The target is copper resistance signal peptide protein C from Oxalobacteraceae: MFNIRNIRQIGVAALVTLVATSAFAHPSLVESTPKDNSEGPAPAKIELRFSENLTKQFSGANLIMAEMPGMGAMKMAAKIGGTDDPKVMVLTPNQPLTPGKYNVEWRAVSTDTHPITGKITFTVK

The starting design is a 75-residue minibinder: SLEEELKAIIRILMKAYKRAVEKKAREVVREKVKKEGGLSAEEKEDVYLSYVQGKFQKFRSMMNKIYKAIMKANQ

Structure prediction before any mutation:
């Protein structure tokens, strides 16, 4: 005989399962300009496109000129912005980038508050 | 080794250049404050960082070119 207490326990378990599966949804980097591991001219801006809408308040990135012989890595000043597309983050360097290797270390927080970090690398010739 | 000696020289030059650039950057900030009739703390920081990072990345790019040229000539 099915009773009301068992129905409620089944419903609660199903709800917890749905919330748990939602909690594992993560933004991922879909594409970037410059592309990861590319070489090219100095970009005026760096665009990062993600698989999910970003919570811009909690998302961000650092632009880093990579270490070189005798010289450690150096963080570069850049403006963090976006576009009308909530999946896009834009970095605008405060100064034109000079020849060298650069990393963009990013942090993406989706609307479901799951933070993911990653990195792209590009070389300015 | 020649490579380690060259890295050490670059390290010394970068340290000295950094000190000189940071001193000049403080002068640039003071001159900007005077010209604008004052600046917020954020505006001062932006002026300072724009100056020092512009100088540092040019210096680093040049030193890396020199390093590579010397190491290639030593092959």
């Amino acid at each position: 005989m099915f009773n009301i207490r068992n129905i409620r326990q089944i419903g609660v378990a199903a709800l917890v399962t749905l919330v748990a599966t939602s909690a594992f949804a993560h933004p991922s980097l879909v594409e970037s300009t410059p592309k990861d591991n590319s070489e090219g001219p100095a970009p005026a801006k760096i665009e990062l496109r993600f698989s999910e809408n970003l919570t811009k308040q909690f998302s961000g990135a650092n632009l880093i000129m990579a270490e070189m012989p005798g010289m450690g890595a150096m963080k570069m000043a850049a403006k963090i912005g976006g576009t009308d597309d909530p999946k896009v983050m834009v970095l605008t360097p405060n100064q034109p980038l000079t020849p060298g290797k650069y990393n963009v270390e990013w942090r993406a927080v989706s609307t479901d508050t799951h933070p993911i970090t990653g990195k792209i690398t590009f070389t300015v010739k | 080794s020649l490579e380690e000696e060259l890295k050490a020289i670059i390290r010394i030059l970068m340290k000295a250049y950094k000190r000189a650039v940071e001193k000049k950057a403080r002068e640039v900030v003071r001159e900007k404050v005077k010209k604008e009739g004052g600046l917020s703390a954020e505006e001062k920081e932006d002026v300072y960082l724009s100056y020092v990072q512009g100088k540092f990345q040019k210096f680093r790019s040049m030193m890396n070119k020199i390093y590579k040229a010397i190491m290639k000539a030593n092959q």

The site centers on a methionine-rich stretch of the target, running from M65 on a strand through a loop containing M68, P69, M71, M74 and M76, together with a second loop around Q95 to P99. Binder helix 2 supplies most of the contacts, while helix 1 rests against target P69, G70 and M71. All structures and binding outcomes here are computed, not measured. Each mutant is built on and compared with the best design so far, called the working design.

The I10E/R11F mutant is dropped, with far worse predicted binding. In the starting design, binder I10 lies against target G70 and M71, and binder R11 only grazes G70. The mutant cannot be placed reliably on the target, so its contacts are unknown. A carboxylate may suit this nonpolar spot poorly, but neither change is tested alone.

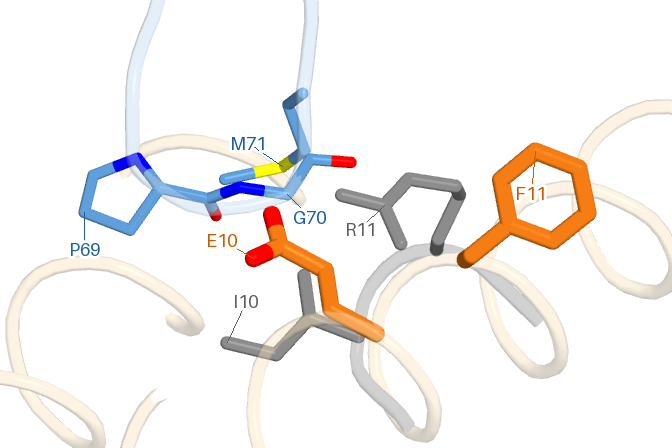
I10E/R11F is overlaid on the earlier design's pose, with old side chains gray, new ones orange and target P69, G70 and M71 blue. Here and below, any dashes link polar atoms that lie close in one sampled model; some don't hold up in repeat predictions, and the text doesn't count them.

Under S50T/R60K, predicted affinity falls sharply, and the starting design stays. On helix 2, T50 keeps the backbone hydrogen bond to target Q95. Like the arginine, binder K60 bonds to the target backbone at A66 and G72; it adds a bond to the M65 backbone and trades packing on M74 for M68. These modest shifts do not explain so large a loss.

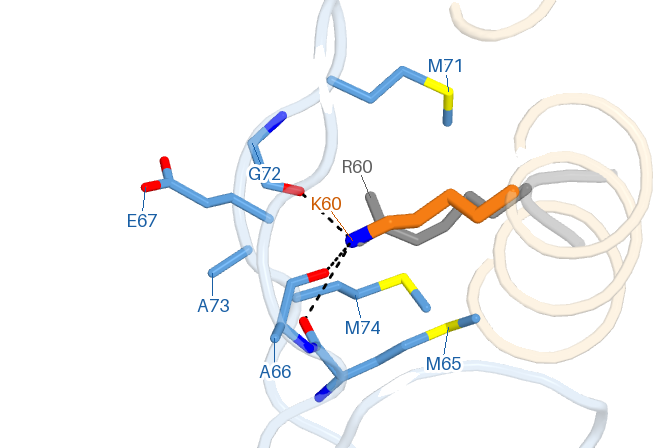
R60K is shown with target M65, A66, M71, G72 and M74.

The F56M mutant is predicted to form a tighter complex and becomes the working design. Both side chains at this helix 2 position rest on target M74. Flexible methionine may fit against that partner better than a rigid ring does, although the contacts themselves show no difference.

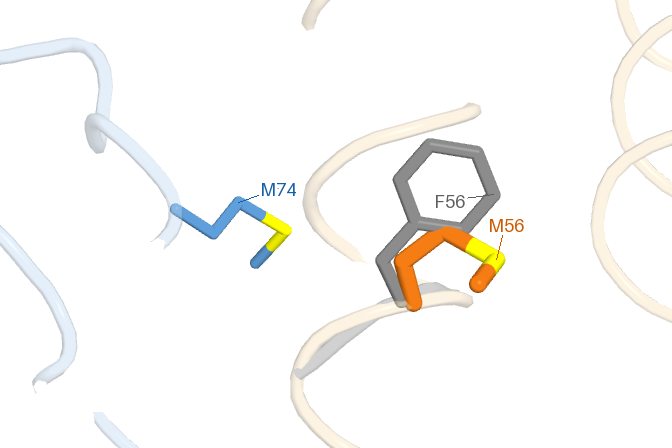
F56M is shown beside target M74.

The modelled interaction of Q53S/N64Y gains strength, and both changes are carried forward. Binder S53 keeps the glutamine's contact with target M76 and its hydrogen bond to the A77 backbone, while binder Y64 extends from target M68 onto P69. Elsewhere on helix 2, D46 gains a salt bridge with target K79 and a hydrogen bond to N94, and binder L49 meets target K75. A shorter residue at 53 may let this end of the helix settle closer, though the credit cannot be divided.

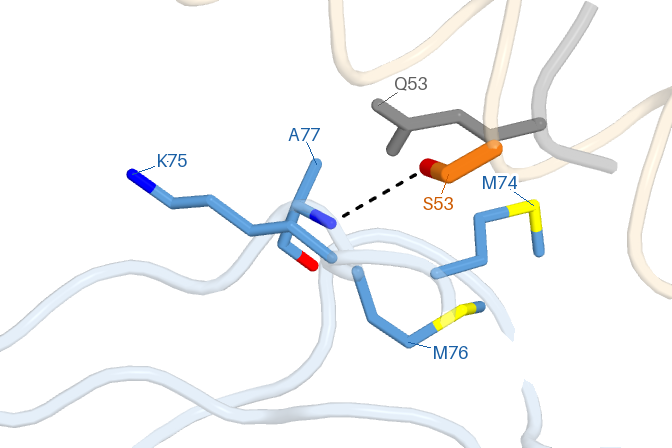
Q53S is shown with target M74, K75, M76 and A77.

The result for R60V/Y67S is much poorer predicted binding, and it is set aside. Binder R60 lies along target M65, M71 and M74 and bonds to the backbone of A66 and G72, whereas valine touches only M68. Binder S67 loses the tyrosine's contact with target P69, and helix 1 rearranges its contacts on the loop. Losing the reach and hydrogen bonds of position 60 is a plausible cause, possibly compounded by the missing ring at 67.

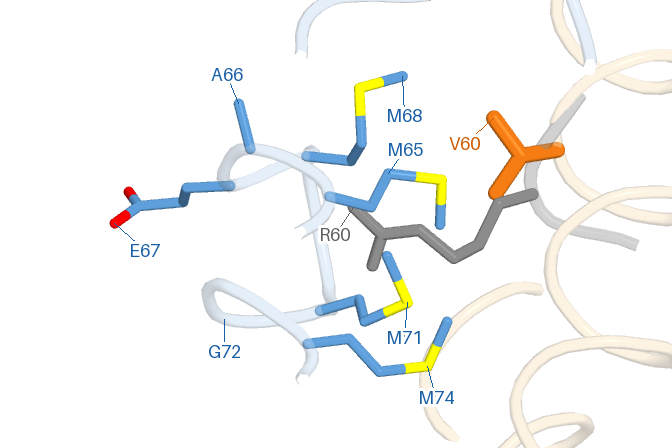
R60V is shown with target M65, A66, M68, M71, G72 and M74.

The M14Y/R60K mutant is kept, as it is predicted to bind better than the working design. On helix 1, Y14 takes over the methionine's contact with target M71. Binder K60 preserves the arginine's packing and backbone bonds and also reaches target M68. Binder Q57, F59 and S61 gain packing on target M65, M71 and P99, respectively. Since R60K also appears in the much weaker S50T/R60K, its effect may depend on the surrounding sequence.

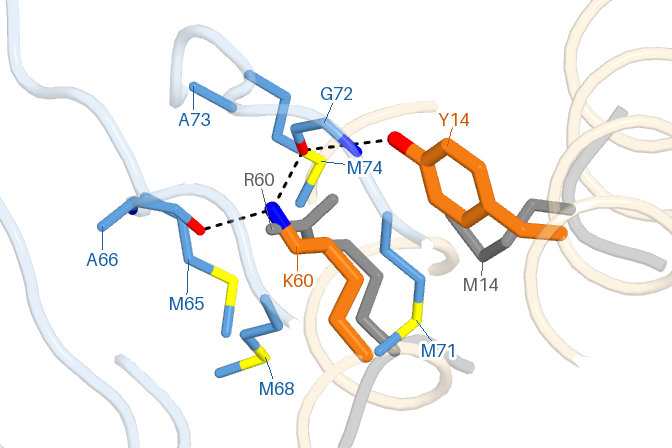
M14Y and R60K are shown with target M65, A66, M68, M71, G72 and M74.

Under D46E, predicted affinity is essentially unmoved, so D46 stays. Glutamate at this helix 2 position maintains the salt bridge with target K79 and the hydrogen bond to N94, and binder S50 picks up a bond to N94 as well. Either length of acidic side chain appears able to serve this polar patch.

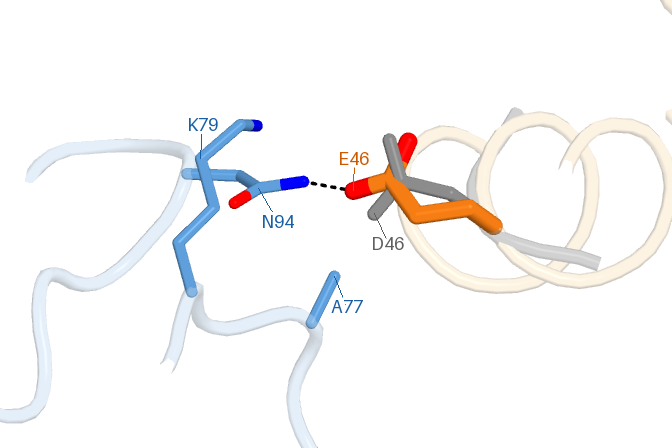
D46E is shown with target A77, K79 and N94.

The K60H complex is predicted to be far less tight, and lysine is retained. Histidine still touches target M65, M68 and M71 but loses M74 and the backbone bonds to A66 and G72. Neighboring binder S61 also lets go of target T98 and P99. The shorter, stiffer side chain probably cannot deliver a donor to the loop's carbonyls, and the disturbance seems to spread to the second loop.

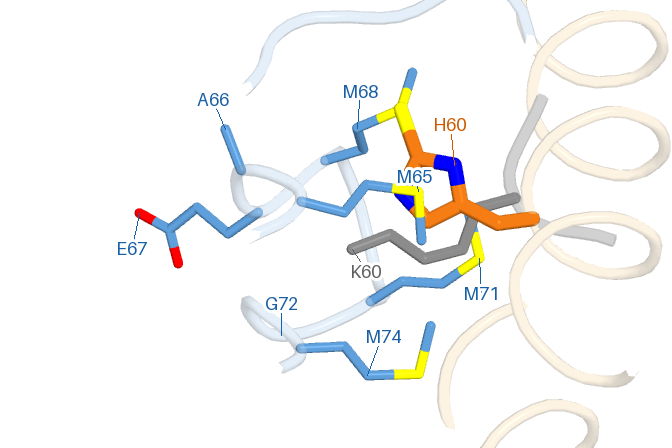
K60H is shown with target M65, A66, M68, M71, G72 and M74.

The computed interaction of K7T/R11Q keeps about the same strength, and the working design stands. On helix 1, T7 meets target P69 and Q11 meets target G70, just as the longer basic residues do. Neither contact seems to need a positive charge, consistent with the uncharged partners.

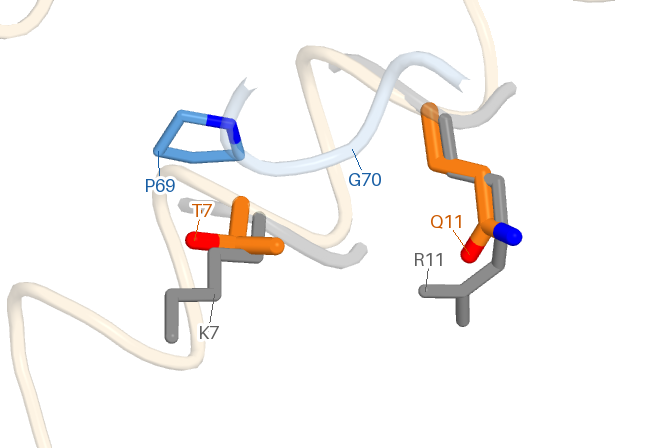
K7T and R11Q are shown with target P69 and G70.

For M63E/Y67F, predicted binding is largely unaffected, and neither change is adopted. On helix 2, E63 still lies against target M71, perhaps through its methylene groups, and F67 remains on target P69. The ring at binder position 67 appears sufficient for that contact without its hydroxyl.

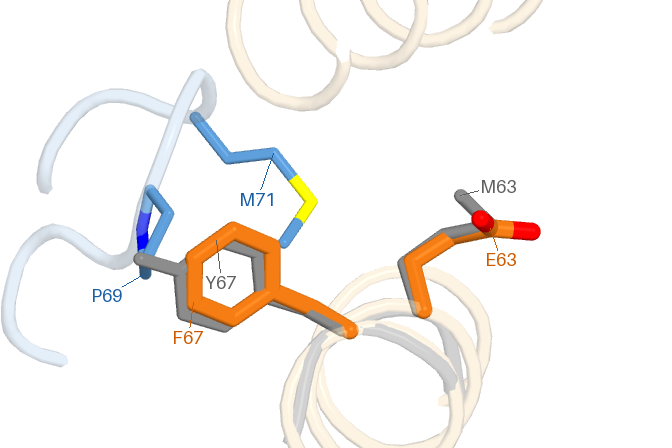
M63E and Y67F are shown with target P69 and M71.

The Y14N mutant brings no clear predicted gain or loss, so Y14 remains. Asparagine still contacts target M71, although binder F59 loses its own contact with M71 and binder K60 loses its bond to the target A66 backbone. An aromatic ring at 14 thus looks dispensable, which cautions against crediting it with the earlier M14Y/R60K gain.

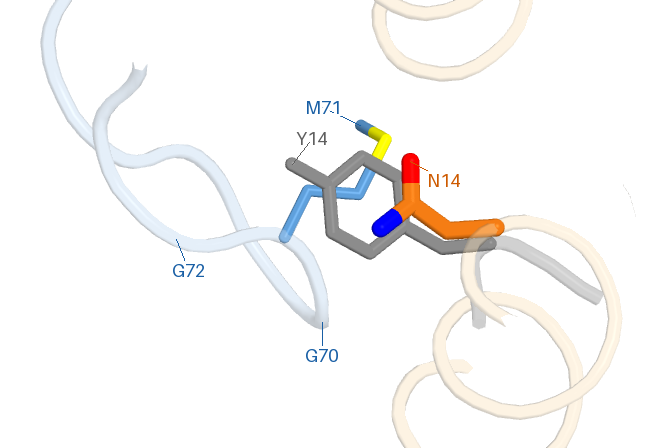
Y14N is shown with target G70, M71 and G72.

Under R11M/F59Q, expected affinity stays about level, and the working design is unchanged. Binder M11 sits on target G70 as the arginine does, while Q59 on helix 2 gives up the phenylalanine's contact with target M71 and finds no lasting replacement. Other binder residues surround M71, which may make this contact redundant.

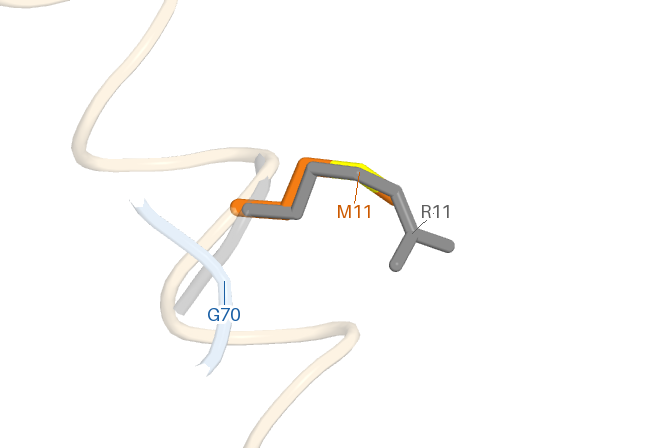
R11M is shown beside target G70.

The Q57S/Y64N complex is modelled as about as tight as that of the working design and is not carried forward. Binder S57 retains packing on target M65 and M76 and the bond from its own backbone to T98, but loses the glutamine's side-chain bonds to P96, T98 and Y102 and its packing on L97 and T98. Binder N64 keeps target M68 and releases P69. The contacts do not explain why so much can be shed at so little cost.

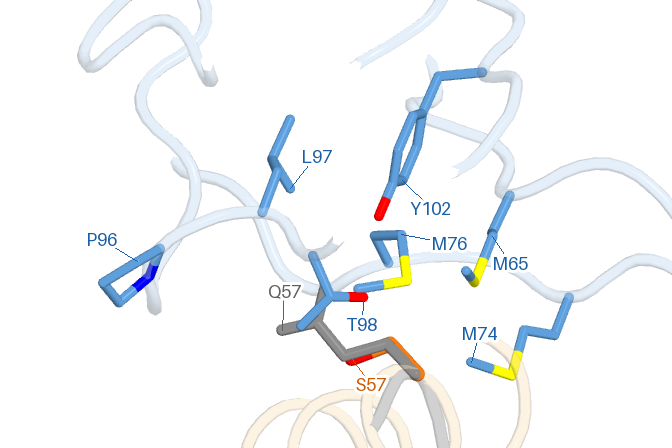
Q57S is shown with target M65, M76, P96, L97, T98 and Y102.

The predicted interaction of L49Y/S53F loses a great deal of strength, and the mutant is discarded. Binder L49 lies across target K75, M76 and A77, whereas tyrosine makes no stable contact. Binder F53 touches target M74, M76 and A77 but cannot make serine's hydrogen bond to the A77 backbone. Binder D46 also loses target N94, and binder K60 loses target M74. The added bulk may hold helix 2 away from the loop, though either ring could be responsible.

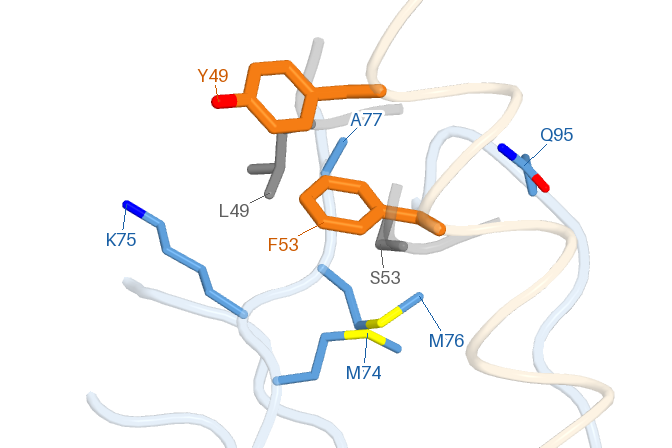
L49Y and S53F are shown with target M74, K75, M76, A77 and Q95.

The outcome for S53I/K60M is poorer predicted binding, and neither change is kept. Both new side chains pack against the methionine-rich loop, but the bonds to the target backbone at A77, A66 and G72 disappear. Binder D46 loses target N94, and binder L49 slips off target K75 and M76. Nonpolar contact alone seems an inadequate substitute for hydrogen bonding at one or both positions.

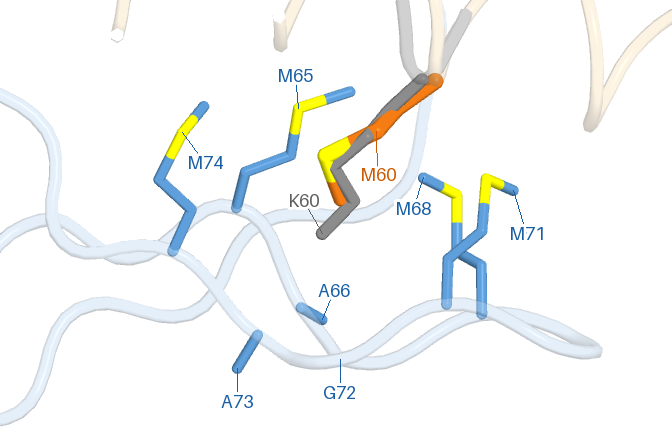
K60M, from S53I/K60M, is shown with target M65, A66, M68, M71, G72 and M74.

The Y14F/S50T mutant is predicted to bind about equally well, leaving the working design in place. Binder F14 stays on target M71. Binder T50 keeps the backbone bond to target Q95, packs against that residue and moves its side-chain bond from Q95 to N94. Threonine is tolerated here, so the poor showing of S50T/R60K is hard to blame on either change independently of context.

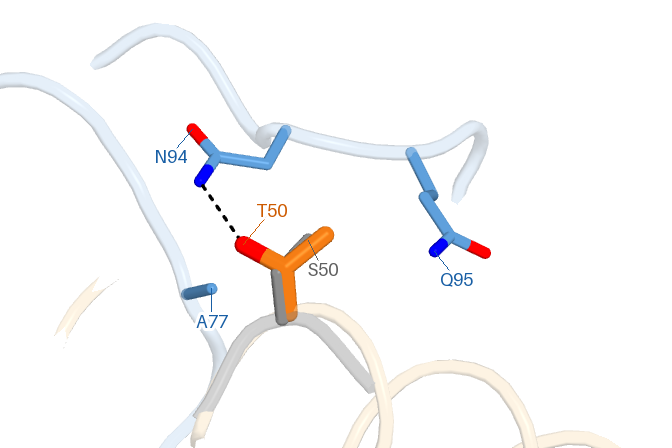
S50T is shown with target A77, N94 and Q95.

Under L49W/K60M, computed affinity declines, and the mutant is dropped. Binder W49 only brushes target K75 and A77. Binder M60 reaches the same target methionines as lysine but lacks its bonds to the A66 and G72 backbone. Binder Q57 loses packing on target M65 and a bond to T98, while binder K18 gains target M74. The result fits a need for a donor at 60, although the poorly seated tryptophan may contribute.

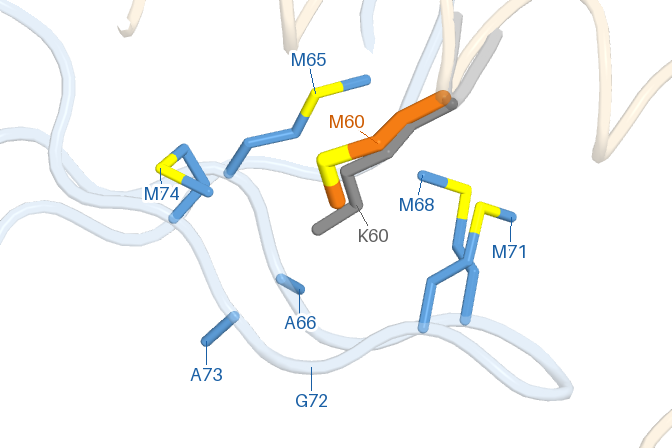
K60M, from L49W/K60M, is shown with target M65, A66, M68, M71, G72 and M74.

The M63V/Y64W complex is predicted to be about as tight as that of the working design, which is retained. Binder V63 still reaches target M71, and binder W64 rests on target M68 without the tyrosine's contact with P69. Both helix 2 positions appear to accept side chains of quite different size.

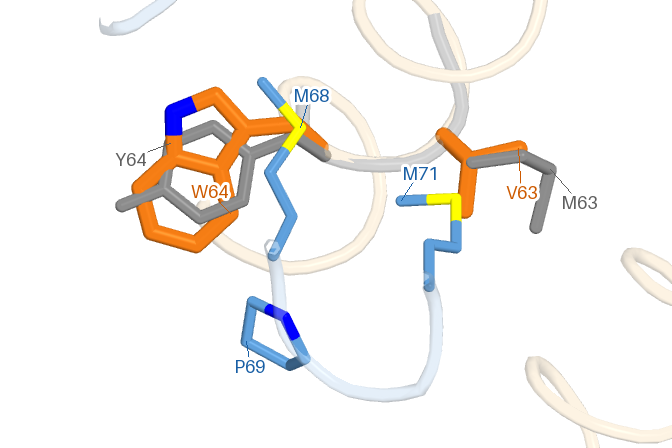
M63V and Y64W are shown with target M68, P69 and M71.

The best design overall carries M14Y/Q53S/F56M/R60K/N64Y, has a confidently modelled interface and is predicted to bind far better than the start: SLEEELKAIIRILYKAYKRAVEKKAREVVREKVKKEGGLSAEEKEDVYLSYVSGKMQKFKSMMYKIYKAIMKANQ

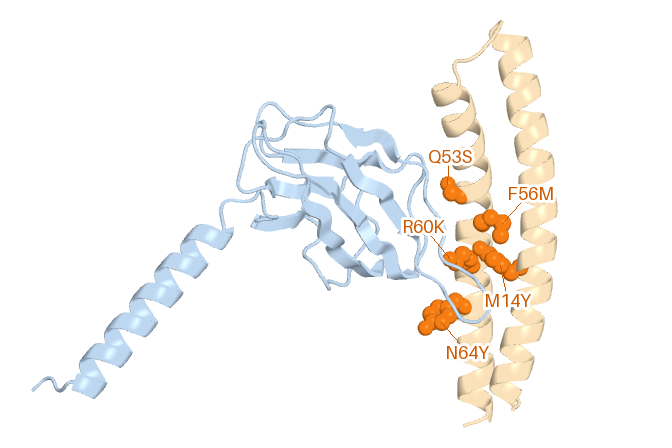
The whole final complex is shown with the target pale blue, the binder pale orange and side chains that differ from the start as orange spheres.

The predictions favor a binder helix that packs against the target's methionines while hydrogen bonding to the backbone of their loop. Binder position 60 is the clearest case, calling for a long side chain tipped with a donor that can lie among target M65, M71 and M74 and reach the backbone at A66 and G72. Lysine does this in the best design, as arginine does in earlier ones. Along the same helix, the models favor methionine at 56 against target M74, a small donor such as serine at 53 for the target A77 backbone, leucine at 49 over target K75 to A77, and either acidic residue at 46 opposite target K79. Binder S50, Q57 and S61 engage the second loop, although the glutamine's side-chain bonds appear dispensable.

Binder positions 7, 11, 14, 59, 63 and 64 accept varied substitutions with little predicted effect. It is prudent to keep isoleucine at 10 and an aromatic ring at 67, although each is removed only alongside another change. The predictions argue against histidine, valine or methionine at 60 and, on the evidence of paired changes, against large rings at 49 and bulky nonpolar side chains at 53.